# Shaping a minibinder against a fungal HPt domain

The target is an HPt (histidine phosphotransfer) domain-containing protein from the fungal order Hypocreales.

Target sequence: MFVPCFPSRFISPLICANYCEDNFGLPPDAQDFVDIETFKEILKLGDEGSEREFSKELAFSFFEQAENTFDEIDNSLEERDLKNLLALGCLLKGSAAALGIYKVRDACEKIRHWGAGRDQSGFEHIEREESLKKIRDILPCLKVDYKAVKDWLIEFFGPVE

The starting binder has 63 residues and meets the target with two helices.

Starting sequence: SLELELLRAIVSLYRMRFNRIMKDAIEKGLSDEEIEKKVEKALRRFERMVKRVIKYFEKKRKQ

Structure prediction before any mutation:
């Protein structure tokens, strides 16, 4: 499987050095995975002497929460429970937003709208069967986006010991 | 606000963790003492995480 070209994969050493100096050691590709301003705030939450230990705990806790939520979404789709899908969308959207994980946040916002019987923008009503189909259809892409940011965060923080 | 979003995420995480402790207690037949130990540890970690977020944003507001 081939992957589309990264916007920034031909970054010169000078451009890379500038990003690293300004960005808490964030690599040039960080903006593809996290909202930079939010994520910098998360990094500042770390201990003053170990400013990443708490931030790493938050990120790894999100993995636990997200993967549990994905299992619950799968179950709620089987049960055709739009009310619970709405609640799960809200929950994971909030957790993702808190860490700047915008691709997961945005997919969960769509799940929230569809769970409420609305289109992806929240403006117009859609039928229950269309809501279920839309949520079922977005889930593989959501999991792919999640896996990509999880892998990036594990590389950034280092794996759990 | 980011503070409220983080606090909600932490509360949600610990709701999940407490539910897991109670599920394990039933499935594995944990004693009352084992359950109490697991709950106390989770409460201490929850309190530590919440206090860290609150302290950080209080300090940030004073600057």
């Amino acid at each position: 499987m081939f992957v589309p070209c990264f916007p920034s994969r031909f970054i010169s050493p000078l451009i890379c050095a500038n990003y690293c100096e300004d960005n808490f050691g964030l690599p040039p590709d960080a903006q593809d995975f996290v909202d930079i301003e939010t994520f910098k705030e998360i990094l500042k939450l770390g201990d003053e002497g170990s400013e990443r230990e708490f931030s790493k705990e938050l990120a790894f806790s999100f993995f636990e929460q997200a993967e549990n939520t994905f299992d619950e979404i799968d179950n709620s789709l089987e049960e055709r429970d739009l009310k619970n899908l709405l609640a799960l969308g809200c929950l994971l959207k909030g957790s993702a937003a808190a860490l700047g994980i915008y691709k997961v946040r945005d997919a969960c916002e769509k799940i929230r709208h569809w769970g409420a019987g609305r289109d992806q923008s929240g403006f117009e009503h859609i039928e229950r069967e269309e809501s279920l189909k839309k949520i079922r259809d977005i889930l593989p892409c959501l999991k792919v986006d999640y896996k990509a940011v999880k892998d990036w965060l594990i590389e950034f923080f280092g794996p759990v010991e | 606000s980011l503070e409220l979003e983080l606090l909600r995420a932490i509360v949600s995480l610990y709701r999940m963790r407490f539910n897991r402790i109670m599920k394990d207690a039933i499935e594995k037949g944990l004693s009352d003492e084992e359950i109490e130990k697991k709950v106390e540890k989770a409460l201490r970690r929850f309190e530590r995480m919440v206090k860290r977020v609150i302290k950080y944003f209080e300090k940030k507001r004073k600057q």

The site on the target is mostly helical. It combines hydrophobic residues, including Ile42, Leu45, Phe54, Leu58 and Leu91, with polar ones such as Gln65 and Asn68 and acidic ones such as Glu41, Glu48, Glu57 and Glu64.

All structures and binding changes here are computed from modelled interfaces, not measured. Each variant is made from the best design so far, called the current lead, and replaces it only if predicted to bind better.

## 1. Y56K

The binder bearing Y56K is predicted to stick to the target far worse than the starting design. On binder helix 2, Tyr56 lies against the target's Glu41, Lys44 and Leu45 and hydrogen-bonds to Glu41. Lysine still meets Leu45, bonds to the Lys44 backbone and forms a salt bridge with target Asp47, but these apparently cannot replace the ring's broad packing.

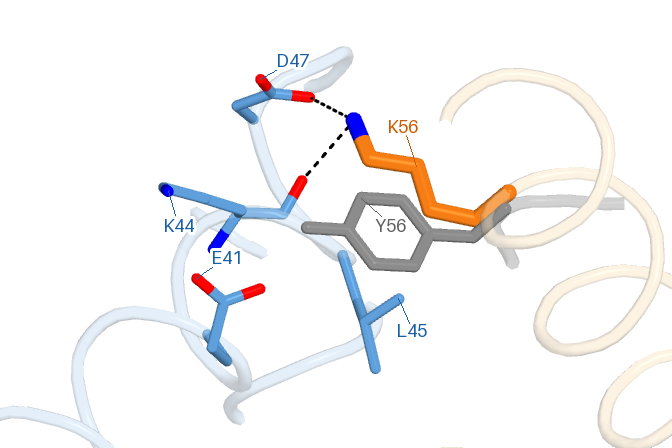
Y56K near target Glu41, Lys44, Leu45 and Asp47, with the old side chain gray, the new one orange and target residues blue. Here and below, any dashes link polar atoms that lie close in one sampled model; the text follows the consensus of the predictions, so the two can differ.

## 2. F57Y

With F57Y in place, the binder is expected to hold the target more loosely. Binder Phe57 only grazes target Glu41 and Leu45, and tyrosine grazes Glu41 alone. Elsewhere, binder Lys60 stops packing against Glu41 and binder Arg17 loses its hydrogen bond to target Ser61, so the added hydroxyl may disturb the fit indirectly.

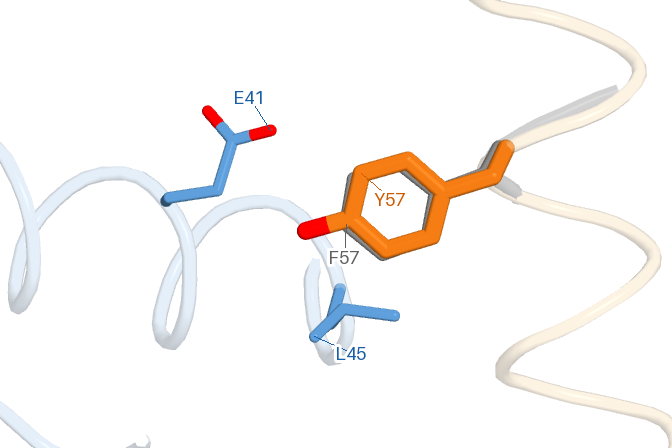
F57Y beside target Glu41 and Leu45.

## 3. V53A

By the model's reckoning, V53A makes a far weaker binder than the current lead. Val53 on binder helix 2 rests against target Phe54, whereas alanine loses that contact and merely brushes target Leu45. Removing two methyl groups probably leaves a gap in the hydrophobic packing.

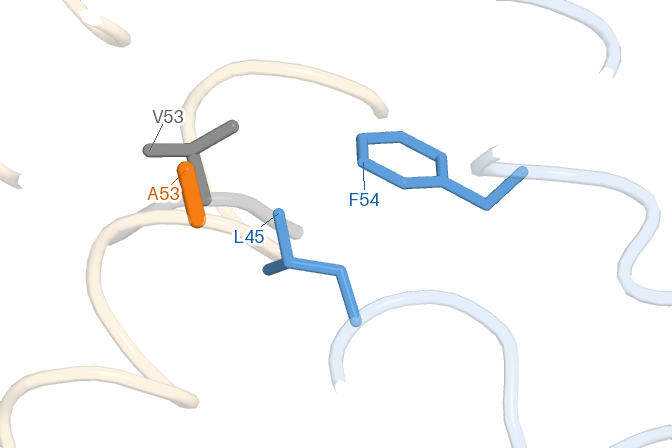
V53A with target Leu45 and Phe54.

## 4. R45A

The sequence containing R45A binds with about the same predicted tightness. Binder Arg45 forms a salt bridge with target Glu57, while alanine makes no lasting contact. This bridge seems dispensable, as is common when water competes for the charges.

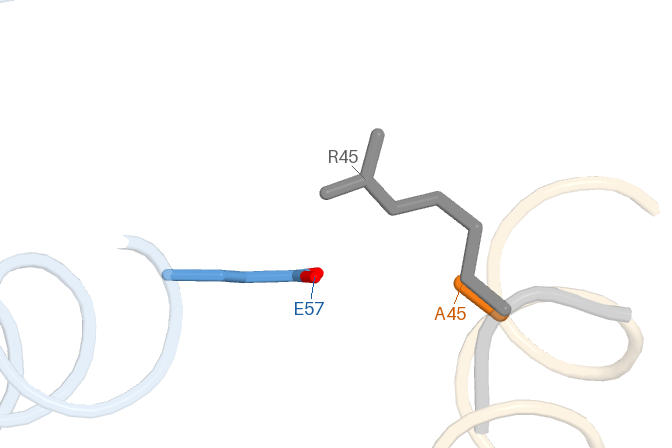
R45A and target Glu57.

## 5. K60H

The binder bearing K60H adheres less well in the model than the current lead. Near the end of binder helix 2, Lys60 both leans on target Glu41 and pairs with its charge. Histidine does neither, plausibly because it is shorter and mostly neutral. The starting design remains the lead.

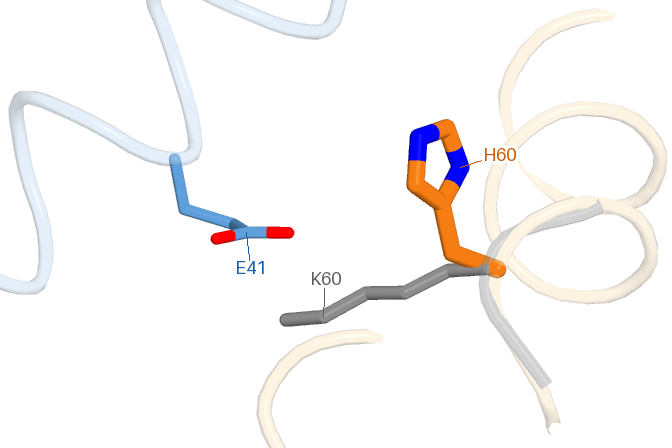
K60H and target Glu41.

## 6. S12A, L13M, M16S, R17K

Once S12A, L13M, M16S and R17K are introduced, the binder is predicted to grip the target more tightly. All lie on binder helix 1. Where Leu13 meets only target Ser61, the longer, flexible Met13 also reaches Leu58, Phe62 and Gln65. Binder Ser16 gives up some of methionine's packing but stays against target Gln65 and hydrogen-bonds to Asn68.

Binder Ala12 keeps its contact with target Leu91, and binder Lys17 keeps the salt bridge to target Glu64, although each position loses a hydrogen bond. Broader packing and a new polar contact may explain the gain, but no mutation is isolated. All four carry forward in the new lead.

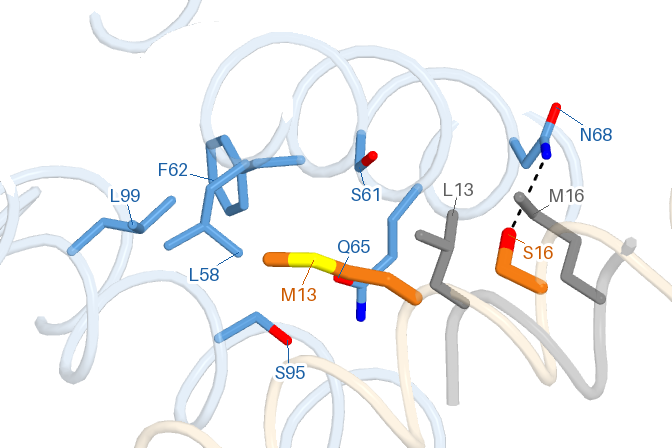
L13M and M16S among target Leu58, Ser61, Phe62, Gln65 and Asn68.

## 7. A12M, R52N, K55E, Y56F

The model rates the variant with A12M, R52N, K55E and Y56F a far weaker binder than the current lead. Binder Asn52 still meets target Phe54 but lacks arginine's salt bridge to Glu48. Binder Phe56 keeps target Lys44 and Leu45 while letting go of Glu41. Binder Met12 touches target Leu91 as alanine does, and position 55 has no steady contact either way.

Removing two positive charges and adding a negative one may suit this acidic site poorly, though the four effects cannot be separated.

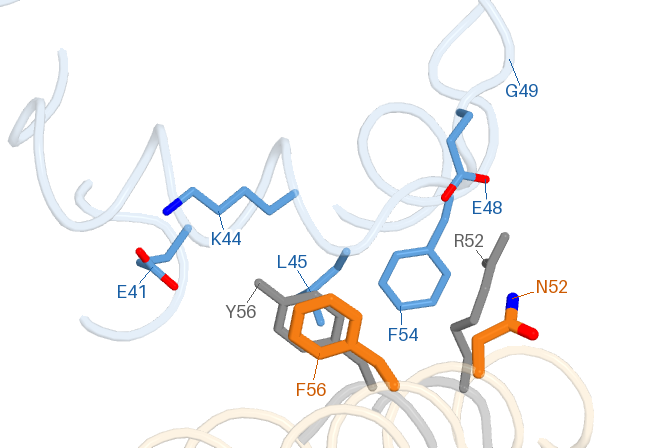
Y56F and R52N near target Glu41, Lys44, Leu45, Glu48 and Phe54.

## 8. R15M

The sequence containing R15M is computed to bind about as tightly as the current lead. Arg15 on binder helix 1 lies against target Leu91, and methionine finds no stable partner. That contact appears to contribute little, and the lead is unchanged.

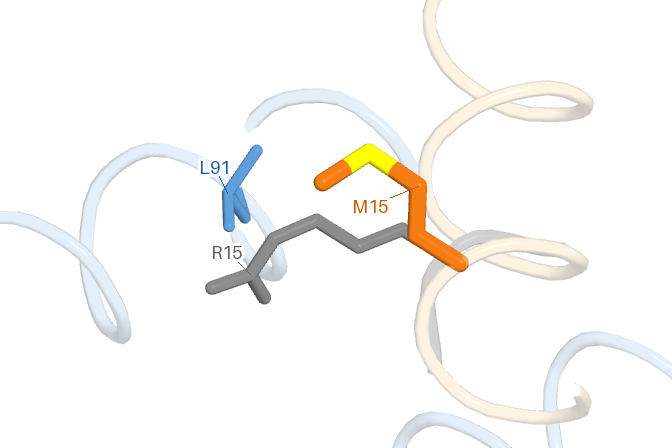
R15M and target Leu91.

## 9. R52H

The binder bearing R52H is expected to stick better than the current lead. On binder helix 2, histidine preserves the packing against target Phe54 and trades arginine's salt bridge with target Glu48 for a hydrogen bond to the backbone of target Leu45. Binder Leu6 shifts from target Ala98 to Leu45, and binder Tyr56 loses its hydrogen bond to target Glu41.

The compact ring may allow a better fit in this particular sequence, although the contacts do not establish why. His52 carries forward.

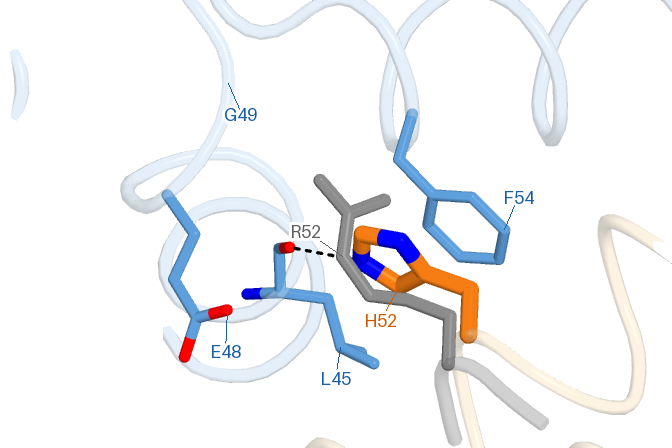
R52H with target Leu45, Glu48, Gly49 and Phe54.

## 10. R20K

With R20K in place, modelled binding stays much as before. On binder helix 1, lysine keeps arginine's contact with target Asn68 but loses the salt bridge to target Asp71. That pairing seems to add little, and the lead retains Arg20.

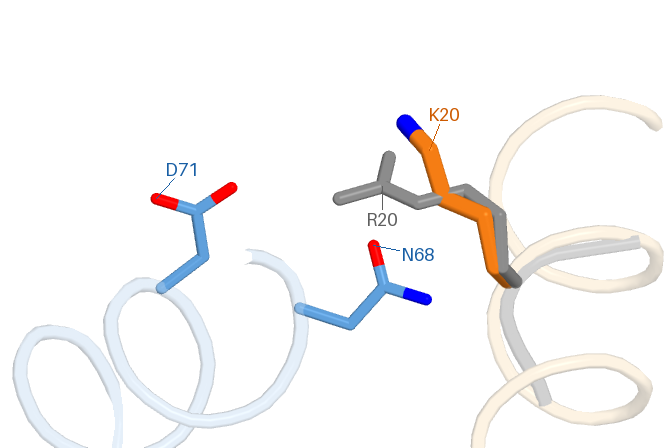
R20K beside target Asn68 and Asp71.

## 11. L2V, L6K, A9L, F57I

By the model's estimate, combining L2V, L6K, A9L and F57I gives a far weaker binder. Binder Lys6 inherits leucine's place against target Ile42 and Leu45, bringing a charge to a hydrophobic patch. Binder Leu9 extends beyond alanine's contact with target Ser95 to Leu58, Ala98 and Leu99. Binder Val2 still meets target Glu41, while Ile57 loses phenylalanine's faint touch on target Leu45.

The binder also loses packing on target Leu91 and its salt bridge to Glu41. Charge burial at position 6 or crowding at 9 could be responsible, but neither is tested alone.

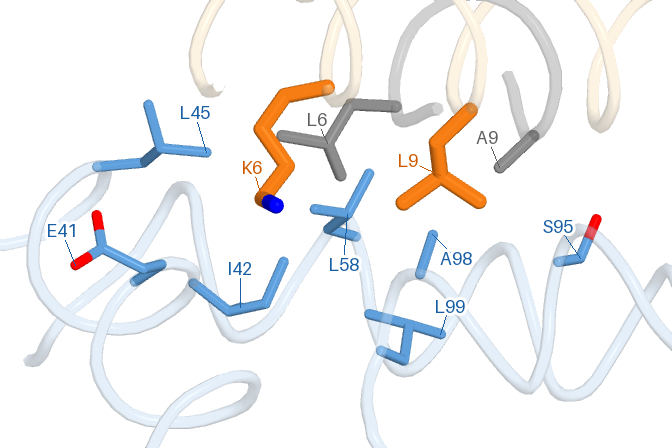
L6K and A9L among target Ile42, Leu45, Leu58, Ser95, Ala98 and Leu99.

## 12. K59R

The sequence containing K59R shows essentially unchanged predicted binding. Lys59 on binder helix 2 pairs with Glu48 in a target loop, whereas arginine makes no persistent contact. The bridge appears optional, at least with the positive charge preserved. Lys59 stays.

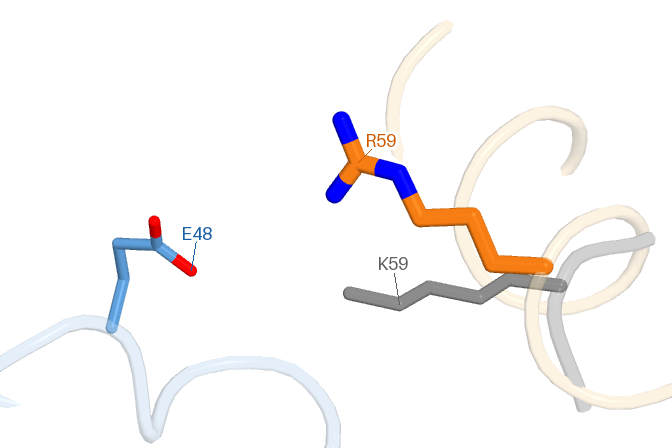
K59R and target Glu48.

## 13. E5G, L6F, R45H, Y56E

The binder bearing E5G, L6F, R45H and Y56E is predicted to stick worse than the current lead. Binder Phe6 adds target Glu41 and Ala98 to leucine's contacts. However, binder Glu56 keeps only target Leu45, losing Lys44, and binder His45 drops the bridge to target Glu57. Binder Gly5, like glutamate, just skims target Ala98.

An acid in place of the tyrosine ring is a plausible liability, and glycine can destabilize a helix, but the cause remains unresolved.

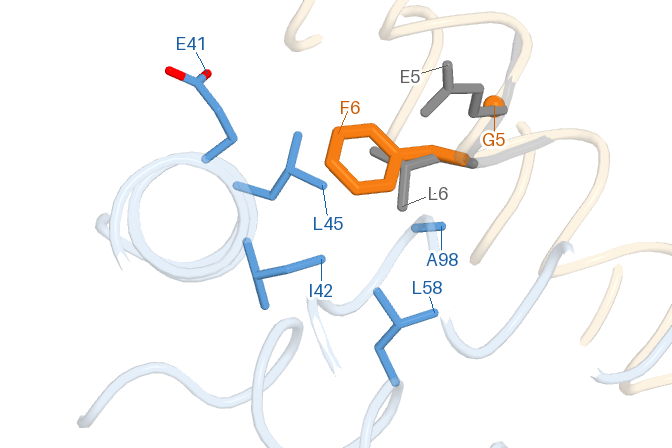
L6F and E5G near target Glu41, Ile42, Leu45, Leu58 and Ala98.

## 14. I54R

Once I54R is made, the binder is expected to hold the target about as before. Neither side chain at this helix 2 position steadily touches the target, which fits the neutral result. The mutation is not kept.

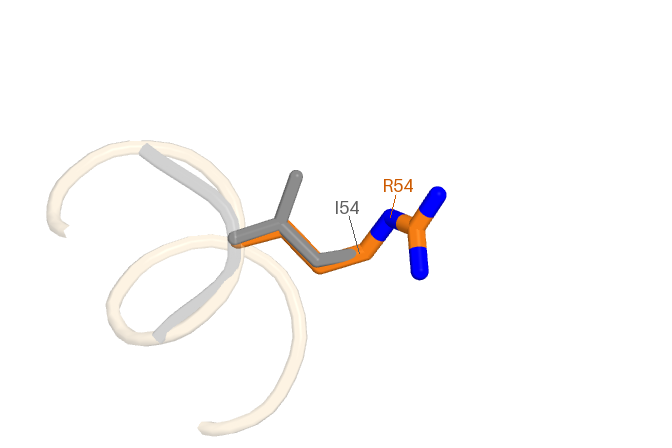
I54R, with no target residue close enough to draw.

## 15. A12G, R15A, R20K, H52R

The model judges the variant with A12G, R15A, R20K and H52R a weaker binder than the current lead. Binder positions 12 and 15 both leave target Leu91, and positions 15 and 20 lose salt bridges to target Glu72 and Asp71, respectively, although binder Lys23 picks up Glu72. Binder Arg52 reproduces histidine's contacts.

Since R15M and R20K are each tolerated, losing both Leu91 contacts or loosening the helix with glycine are reasonable, unproven explanations.

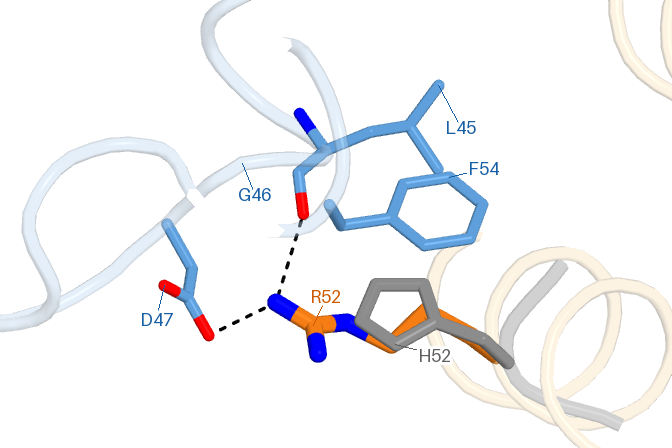
H52R with target Leu45, Gly46, Asp47 and Phe54.

## 16. F18R

The sequence containing F18R is computed to bind more tightly. Neither residue at this helix 1 position makes steady contact with the target, so direct contacts do not explain the gain. Binder Arg45 acquires a hydrogen bond to target Ser61 and a salt bridge to target Glu64, and extra positive charge may favor the acidic surface from a distance. Arg18 joins the current lead.

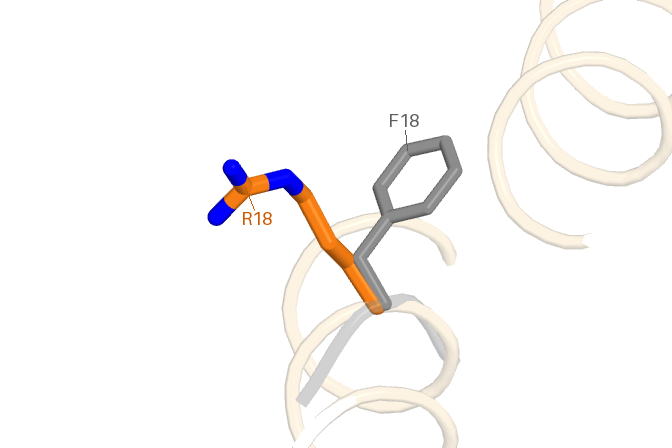
F18R, with no target residue near enough to show.

## 17. H52R

The binder bearing H52R is predicted to stick about as well as the current lead. Both side chains rest on target Phe54 and hydrogen-bond to the backbone of target Leu45. Histidine's advantage in variant 9 therefore seems to depend on context, and these contacts may matter more than which residue supplies them. His52 stays.

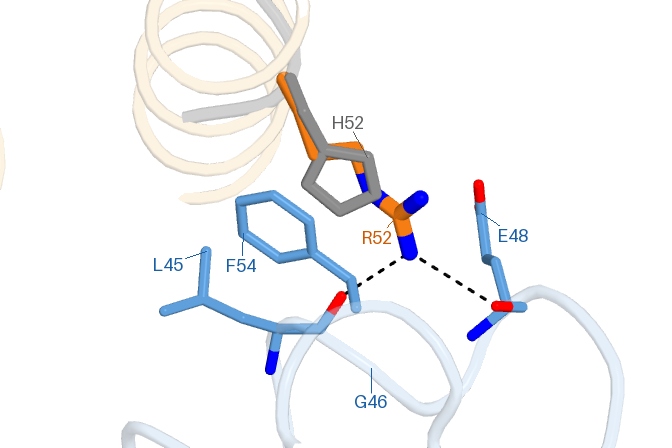
H52R with target Leu45, Gly46, Glu48 and Phe54.

## The resulting design

The best design is variant 16, which carries S12A, L13M, M16S, R17K, F18R and R52H. It is predicted to bind far better than the start, and its interface is modelled with confidence.

Final sequence: SLELELLRAIVAMYRSKRNRIMKDAIEKGLSDEEIEKKVEKALRRFERMVKHVIKYFEKKRKQ

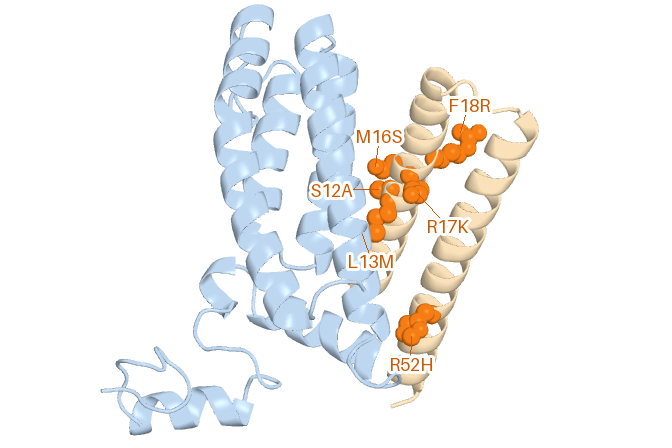
The final complex, with the target pale blue, the binder pale orange and side chains that differ from the start as orange spheres.

## What this target wants from a binder

The predictions favor hydrophobic packing from both helices. On helix 1, the preferred design sets Leu6 against target Ile42, Ile10 against target Leu58, and a long, flexible Met13 across target Leu58, Ser61, Phe62 and Gln65. Small alanines at 9 and 12 meet target Ser95 and Leu91, and a small polar Ser16 bonds to target Asn68. Support for these choices comes from contacts and grouped mutations.

On helix 2, the predictions favor nonpolar Met49 and Val53 against target Phe54, a residue at 52 that both packs there and bonds to the target's Leu45 backbone, and a tyrosine ring at 56 over target Lys44 and Leu45. Positive side chains complement the surrounding acids, notably binder Lys60 at target Glu41, although several other salt bridges appear individually expendable.

The model argues against shrinking binder Val53, putting a charged residue at 56, adding a hydroxyl to Phe57 or replacing Lys60 with histidine. More tentatively, it disfavors charge at position 6, bulk at 9, glycine in helix 1 and a more negative binder overall.